Redesigning an antibody against the glucoamylase CBM20 domain

The target is the CBM20 domain of Aspergillus oryzae glucoamylase: CQVPTTVSVTFAVKATTVYGESIKIVGSISQLGSWNPSSATALNADSYTTDNPLWTGTINLPAGQSFEYKFIRVQNGAVTWESDPNRKYTVPSTCGVKSAVQSDVWR

The starting antibody Fv, with heavy (HC) and light (LC) chains each numbered sequentially: VH: EVQLVQSGAEVKKPGESLKISCKGSGYTFTKYYIGWVRQMPGKGLEWMGIINPSRSLTRYSPSFQGQVTISADKSITTAYLQWSSLKASDTAMYYCARARHQKPFDYWGQGTLVTVSS VL: DIVMTQTPLSSPVTLGQPASISCRSSQSLVYNESKTLLSWLQQRPGQPPRLLIYDVSNRASGVPDRFSGSGAGTDFTLKISRVEAEDVGVYYCMQILGSPLTFGGGTKVEIK

The two are predicted to dock like this:
Amino acid sequence: CQVPTTVSVTFAVKATTVYGESIKIVGSISQLGSWNPSSATALNADSYTTDNPLWTGTINLPAGQSFEYKFIRVQNGAVTWESDPNRKYTVPSTCGVKSAVQSDVWR
Amino acid sequence: EVQLVQSGAEVKKPGESLKISCKGSGYTFTKYYIGWVRQMPGKGLEWMGIINPSRSLTRYSPSFQGQVTISADKSITTAYLQWSSLKASDTAMYYCARARHQKPFDYWGQGTLVTVSS
Amino acid sequence: DIVMTQTPLSSPVTLGQPASISCRSSQSLVYNESKTLLSWLQQRPGQPPRLLIYDVSNRASGVPDRFSGSGAGTDFTLKISRVEAEDVGVYYCMQILGSPLTFGGGTKVEIK
Repeated sequence: CQVPTTVSVTFAVKATTVYGESIKIVGSISQLGSWNPSSATALNADSYTTDNPLWTGTINLPAGQSFEYKFIRVQNGAVTWESDPNRKYTVPSTCGVKSAVQSDVWR
Repeated sequence: EVQLVQSGAEVKKPGESLKISCKGSGYTFTKYYIGWVRQMPGKGLEWMGIINPSRSLTRYSPSFQGQVTISADKSITTAYLQWSSLKASDTAMYYCARARHQKPFDYWGQGTLVTVSS
Repeated sequence: DIVMTQTPLSSPVTLGQPASISCRSSQSLVYNESKTLLSWLQQRPGQPPRLLIYDVSNRASGVPDRFSGSGAGTDFTLKISRVEAEDVGVYYCMQILGSPLTFGGGTKVEIK
């Protein structure tokens, strides 16, 4: 049983937005834009409903990697950060575990 | 079947108030935004604004901010467009339409013709 | 505001022949790798608008496959492979990336 070198991590955040706004994830690692909103990863609204405002995105990350992140709300280039403190995550480093889900609520 | 049924045509005088309605059926009303679109006679489409009926959160086009009020009553699956004081230039066809986030308007109401003349 | 410019204003077409409508946006409509937020609407005479195409090239439910969309970034095209009598009307492009939502000025398709 082998520990995968990368894990497919799905970030899921509930965040009510006005139509036309979007949610991105930004964080301390390069895959999350190194805290630069311009390099943040856009989340998808494919599962979003107005009564369940779920934004999701899947990123392949090295197993065992630790980092901090936040969600941002973007409209016409304007960025609103979620409240402090930064969120923390460590990617699983577990035999046979190829995917993970990190669920959050916008604060 | 998904339907958006709007209230009937209105003939009004300048200065009068008006509230028109859009009733959704055949779907879960609180999962979709409801937007309002104006079409002046012989002209194209103009987005007026949109409401999240689950949260009563509204966004207006800058051109219509302060000109109209968009509201919804989720208990009767109905959205509203409302003027406190109509002008002759408000004469137009008004459509409601629903959308999921990052999706265009997939179902449209039949339209409500509003005629404002003295 | 994102300005949507359609050409031509009017497209008279012989029955059974193709029609092509162009739409250009003042800014890229790309959201991410998989989504570009450009849609096409059809408005038949005396009727409300109807969604034809979303995300550039995806046909809405019940839309015949003679309608196709293409394009990227800022330049988009709606094609009707064989125009039928029921295709008469005005076609609008629409963007939902920026606020306010904006429409093209419309292209009238008519049978000559």

All structures and binding effects described here are computed predictions, not experimental measurements.

Trial 1 puts aspartate in place of HC Asn52, lysine in place of HC Arg100 and asparagine in place of LC Lys35. On the target, the original residues respectively touch Thr50, hydrogen-bond to the Tyr48 backbone and form a salt bridge with Asp46. Predicted binding is about the same, so the starting design remains the running best. Aspartate keeps its contact, while the hydrogen bond and salt bridge disappear, suggesting that they are dispensable or offset elsewhere.

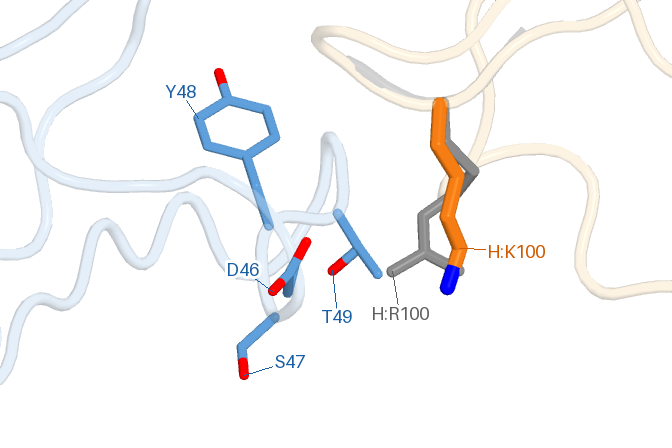
Lysine (orange) in place of HC Arg100 (gray), with target Asp46, Tyr48 and Thr49 (blue). The close-ups each come from a single predicted structure, whose polar contacts are dashed; a bond that most other predictions lack is treated as absent in the text.

Trial 2 tries histidine in place of LC Tyr31, which touches target Ser22 and Ala42 and bonds to the Leu43 backbone, and isoleucine in place of LC Leu101, which meets target Tyr19. The pair is predicted to bind more weakly. Of those contacts, only the one with Ser22 goes. The smaller ring may cover this patch less well, though neither replacement is tested alone.

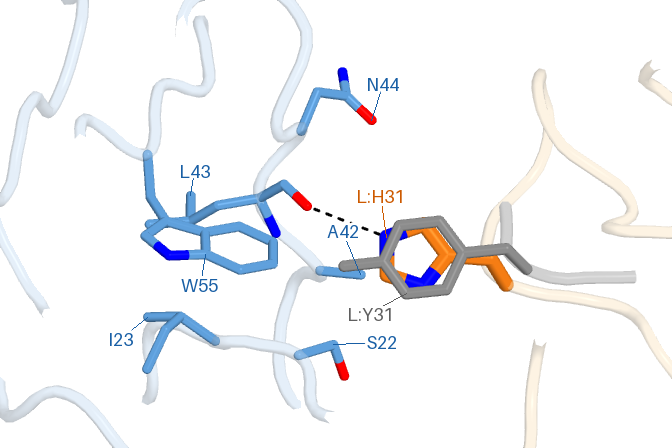
Histidine in place of LC Tyr31, with target Ser22, Ala42 and Leu43.

Trial 3 places isoleucine at HC Lys31, which lies along target Thr49 to Asp51, and tyrosine at LC Ser99, whose backbone bonds to target Asn76. Predicted binding hardly changes. Isoleucine loses target Asp51, but both positions retain hydrogen bonds through their backbones, which may explain their tolerance.

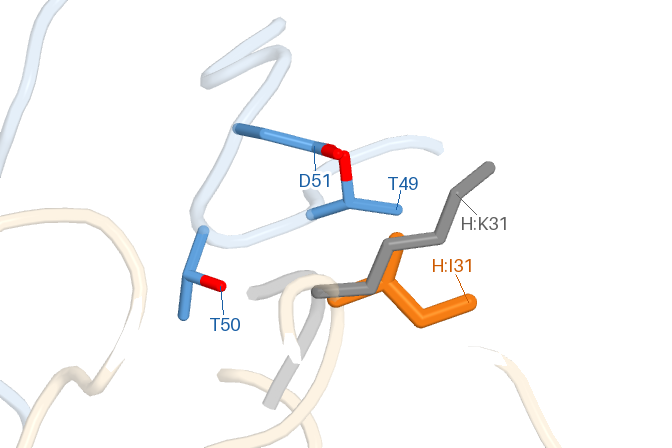
Isoleucine in place of HC Lys31, with target Thr49, Thr50 and Asp51.

Trial 4 combines aspartate in place of HC Thr28, glycine in place of HC Ser54 and asparagine in place of LC Lys35. On the target, the threonine grazes Asp51, the serine rests against Thr50 and Asp51, and the lysine pairs with Asp46. The result is a predicted loss. Glycine and asparagine make no lasting contact, and aspartate brings negative charge near target Asp51. Since trial 1 tolerates the same LC replacement, repulsion or the missing serine is the likelier cause.

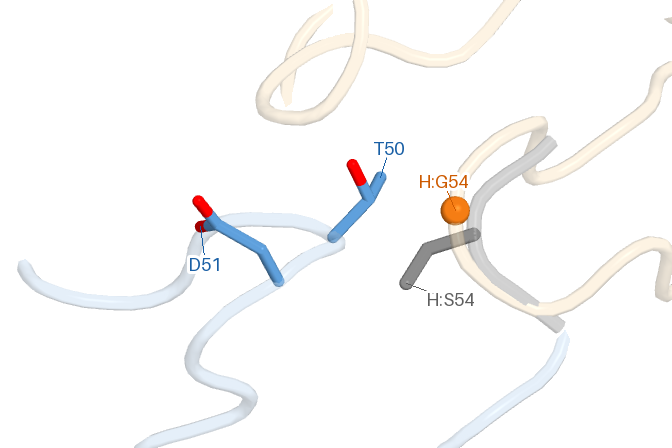
Glycine in place of HC Ser54, with target Thr50 and Asp51.

Trial 5 tests phenylalanine in place of HC Tyr33, which sits among target Tyr19, Tyr48 and Thr50 and hydrogen-bonds to Tyr48 and the Thr17 backbone. This design is predicted to bind more tightly and becomes the running best. Phenylalanine keeps the ring contacts without the hydrogen bonds. A buried hydroxyl must shed its water, and here its bonds may not repay that cost.

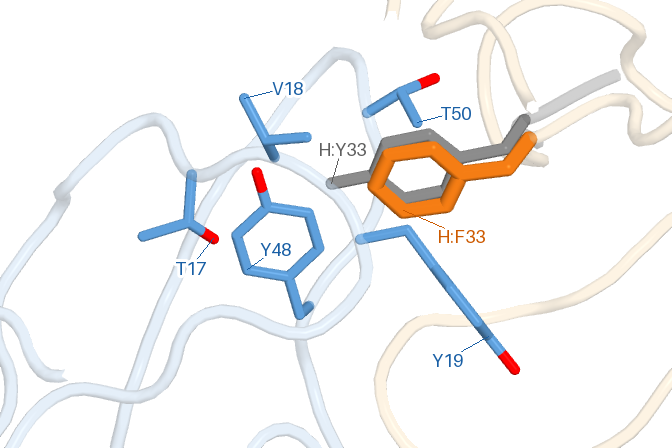
Phenylalanine in place of HC Tyr33, with target Thr17, Tyr19, Tyr48 and Thr50.

Trial 6 puts valine in place of HC Pro53, which skims target Thr50, and lysine in place of HC Arg55, which hydrogen-bonds to target Thr16. A slight predicted gain carries both forward. Valine remains peripheral, lysine rests against Thr16, and HC Ser54 gains a bond to the target Asp51 backbone. Removing proline may let the loop settle differently, but the two effects are not separated.

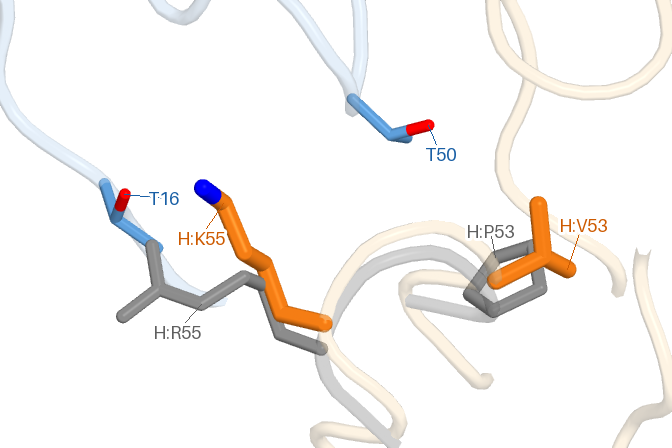
Valine and lysine in place of HC Pro53 and Arg55, with target Thr16 and Thr50.

Trial 7 introduces tryptophan in place of HC Phe33, against target Tyr19, Tyr48 and Thr50, and alanine in place of LC Ser99, bonded to target Asn76. Binding is predicted to weaken. Tryptophan trades target Tyr48 for Val18, and alanine loses the backbone bond. The larger ring may fit poorly, although either replacement could be responsible.

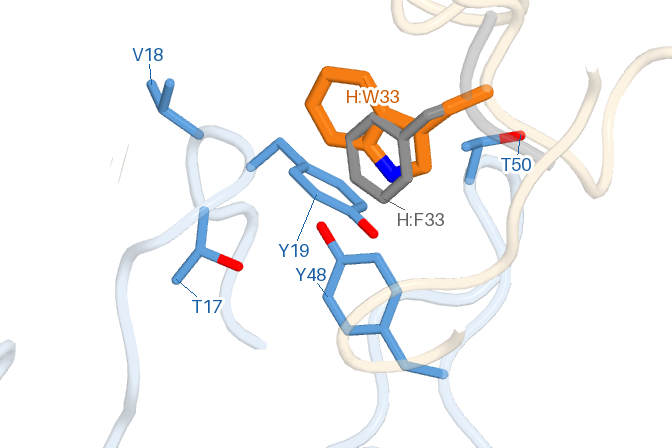
Tryptophan in place of HC Phe33, with target Val18, Tyr19, Tyr48 and Thr50.

Trial 8 uses phenylalanine in place of HC His101 and valine in place of LC Ile96. Both original residues touch target Tyr19, and the histidine also meets Ala45, Tyr48 and Trp55 and hydrogen-bonds to Thr17. The variant is predicted to bind more weakly. Valine keeps its contact, while phenylalanine occupies the pocket without the hydrogen bond, and neighbouring HC Gln102 loses target Ala45 and Trp55. This pocket may prefer a small polar ring, though the shorter valine could contribute.

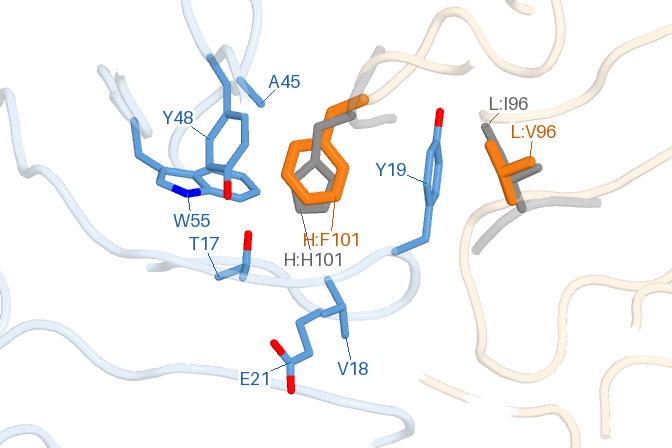
Phenylalanine in place of HC His101 and valine in place of LC Ile96, with target Thr17, Tyr19 and Trp55.

Trial 9 tries methionine in place of HC Phe33, whose ring meets target Tyr19, Tyr48 and Thr50. This brings a predicted loss. Methionine reaches the same residues, so a flat, rigid ring probably suits these aromatic neighbours better than a flexible chain.

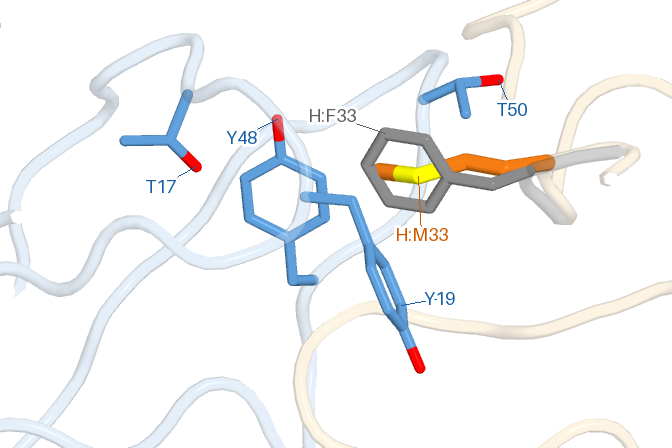
Methionine in place of HC Phe33, with target Tyr19, Tyr48 and Thr50.

Trial 10 puts glutamine in place of HC Lys55, which touches target Thr16, and tryptophan in place of HC Ala99, which touches target Tyr19. A slight predicted loss follows. Glutamine only brushes Thr16, and tryptophan contacts Tyr19 while HC Phe33 no longer does, possibly through crowding.

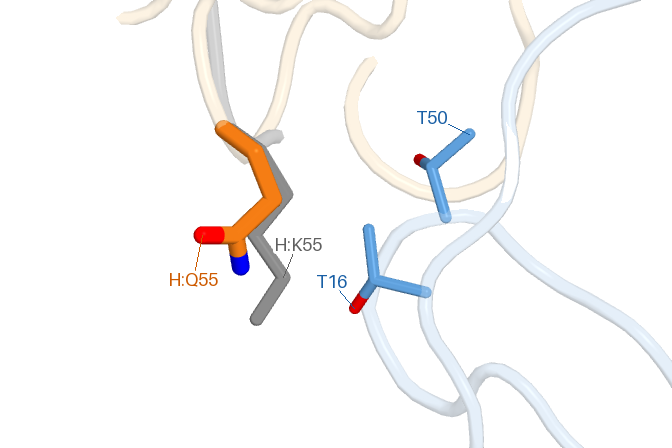
Glutamine in place of HC Lys55, with target Thr16 and Thr50.

Trial 11 makes three LC replacements: aspartate in place of Asn32, glycine in place of Glu33 and isoleucine in place of Leu101. The asparagine hydrogen-bonds to target Asn44, the glutamate has no stable partner, and the leucine meets target Tyr19. Predicted binding tightens, and all three join the running best. Aspartate merely grazes target Ala42, glycine stays out of contact, and isoleucine keeps Tyr19. These contacts do not explain the gain, but isoleucine's presence here points toward histidine as the problem in trial 2.

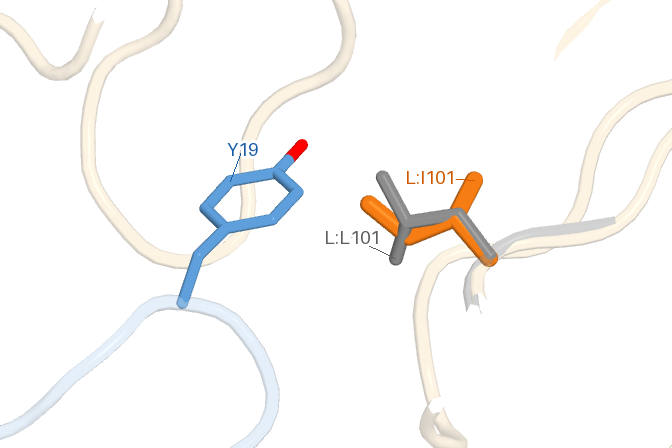
Isoleucine in place of LC Leu101, with target Tyr19.

Trial 12 tests leucine in place of HC Pro104 and tyrosine in place of LC Leu97, which lightly brush target Tyr19 and Gly20 respectively. The predicted loss is large. The new leucine presses against Tyr19, the tyrosine stays marginal, and HC Ser54 loses bonds to target Thr50 and Asp51. Proline may be holding its loop in shape, though the local contacts do not account for so large an effect.

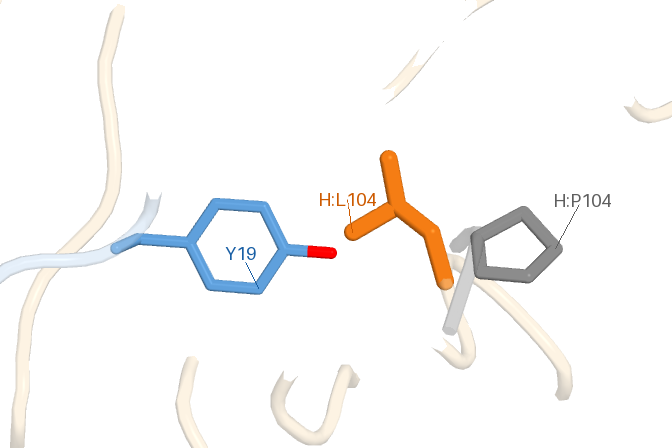
Leucine in place of HC Pro104, with target Tyr19.

Trial 13 puts tyrosine in place of HC Phe33, leucine in place of HC Asn52 and glycine in place of HC Ser54. All three outgoing residues touch target Thr50; the ring also meets Val18, Tyr19 and Tyr48, and the serine bonds to Thr50 and Asp51. The combination is predicted to bind more weakly. Tyrosine bonds to the target backbone but leaves Tyr48 and Thr50, leucine shifts to Tyr48, and glycine loses the serine's bonds. A looser hold on the target's Thr50 loop is a plausible cause.

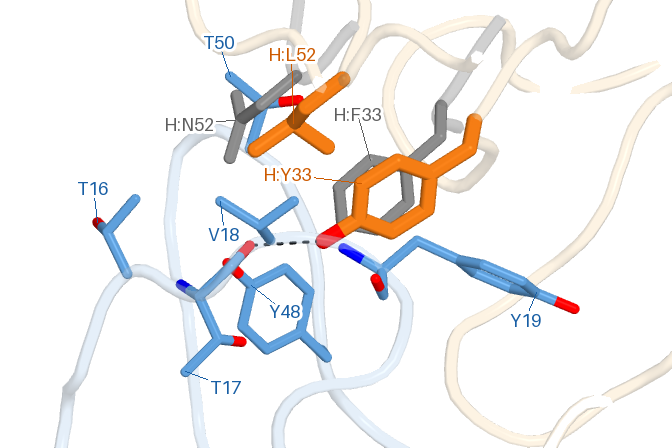
Tyrosine and leucine in place of HC Phe33 and Asn52, with target Tyr19, Tyr48 and Thr50.

Trial 14 brings histidine in place of HC Asn52, asparagine in place of HC Gln102 and glutamate in place of LC Ile101. Their target contacts are, in order, Thr50, Ala45 with Trp55, and Tyr19. Weaker binding is predicted. Histidine adds a bond to target Tyr48, but the shorter asparagine scarcely reaches its neighbours, and HC Arg59 loses its salt bridge to target Glu21. Glutamate's charge against target Tyr19 may also be costly.

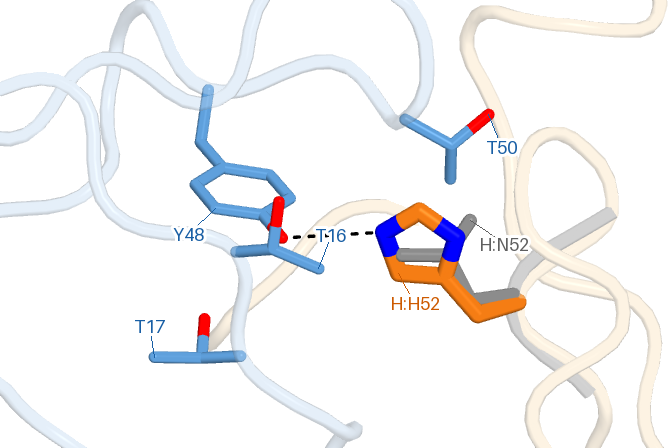
Histidine in place of HC Asn52, with target Thr16, Tyr48 and Thr50.

Trial 15 tries aspartate in place of HC Phe33, amid target Val18, Tyr19, Tyr48 and Thr50, and methionine in place of HC Ile50, beside target Tyr19. The outcome is a predicted loss. Methionine retains its contact, whereas aspartate makes only glancing ones. A short, charged side chain probably cannot stand in for the ring.

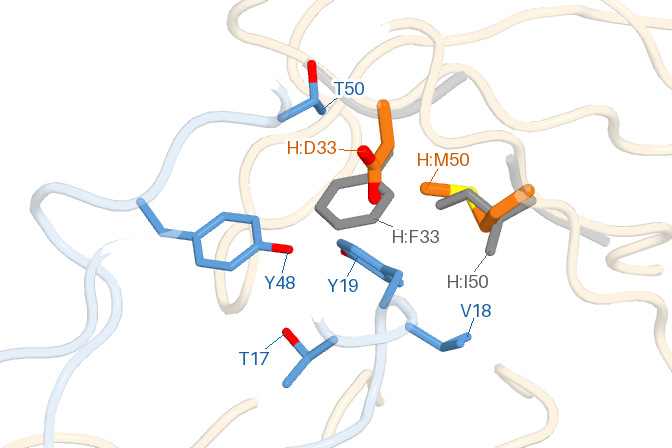
Aspartate and methionine in place of HC Phe33 and Ile50, with target Tyr19, Tyr48 and Thr50.

Trial 16 isolates lysine in place of HC Arg100, which bonds to the backbones of target Asp46 and Tyr48. Predicted binding is essentially unchanged, and the running best keeps arginine. Lysine gives up those bonds, suggesting, as in trial 1, that they add little overall.

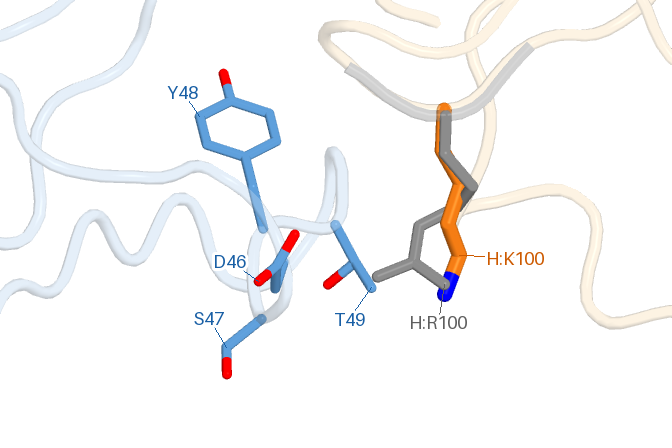
Lysine in place of HC Arg100, with target Asp46, Tyr48 and Thr49.

The overall best carries HC Phe33, Val53 and Lys55 with LC Asp32, Gly33 and Ile101, and is predicted to bind far more tightly than the start.

Its sequence is: VH: EVQLVQSGAEVKKPGESLKISCKGSGYTFTKYFIGWVRQMPGKGLEWMGIINVSKSLTRYSPSFQGQVTISADKSITTAYLQWSSLKASDTAMYYCARARHQKPFDYWGQGTLVTVSS VL: DIVMTQTPLSSPVTLGQPASISCRSSQSLVYDGSKTLLSWLQQRPGQPPRLLIYDVSNRASGVPDRFSGSGAGTDFTLKISRVEAEDVGVYYCMQILGSPITFGGGTKVEIK

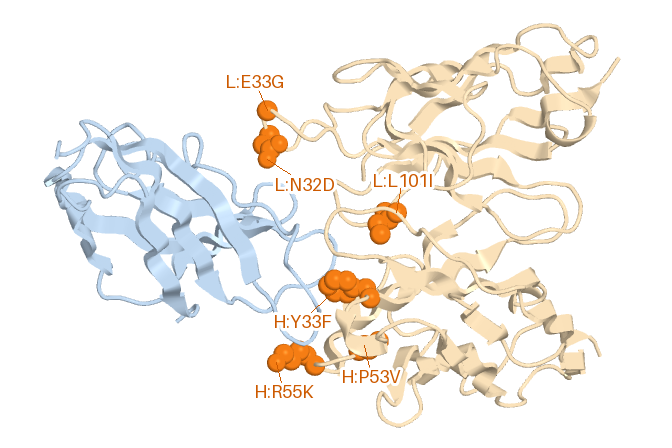
The final complex, with the target pale blue, the binder pale orange and changed side chains as orange spheres.

The predictions favor surrounding target Tyr19 with nonpolar side chains, here HC Phe33, Ile50 and Ala99 and LC Ile96 and Ile101. The clearest preference is for phenylalanine at HC 33, which outperforms tyrosine and methionine in single replacements. Combined replacements suggest keeping HC His101 as a polar ring near target Thr17, HC Gln102 to reach target Trp55, HC Ser54 to bond with target Thr50 and Asp51, and LC Tyr31 to cover target Ser22. HC 31 and 100 appear more forgiving. With the same caution, the predictions argue against acidic residues beside target Tyr19 or Asp51, extra bulk at HC 33 or 99, and especially pairing leucine at HC 104 with tyrosine at LC 97.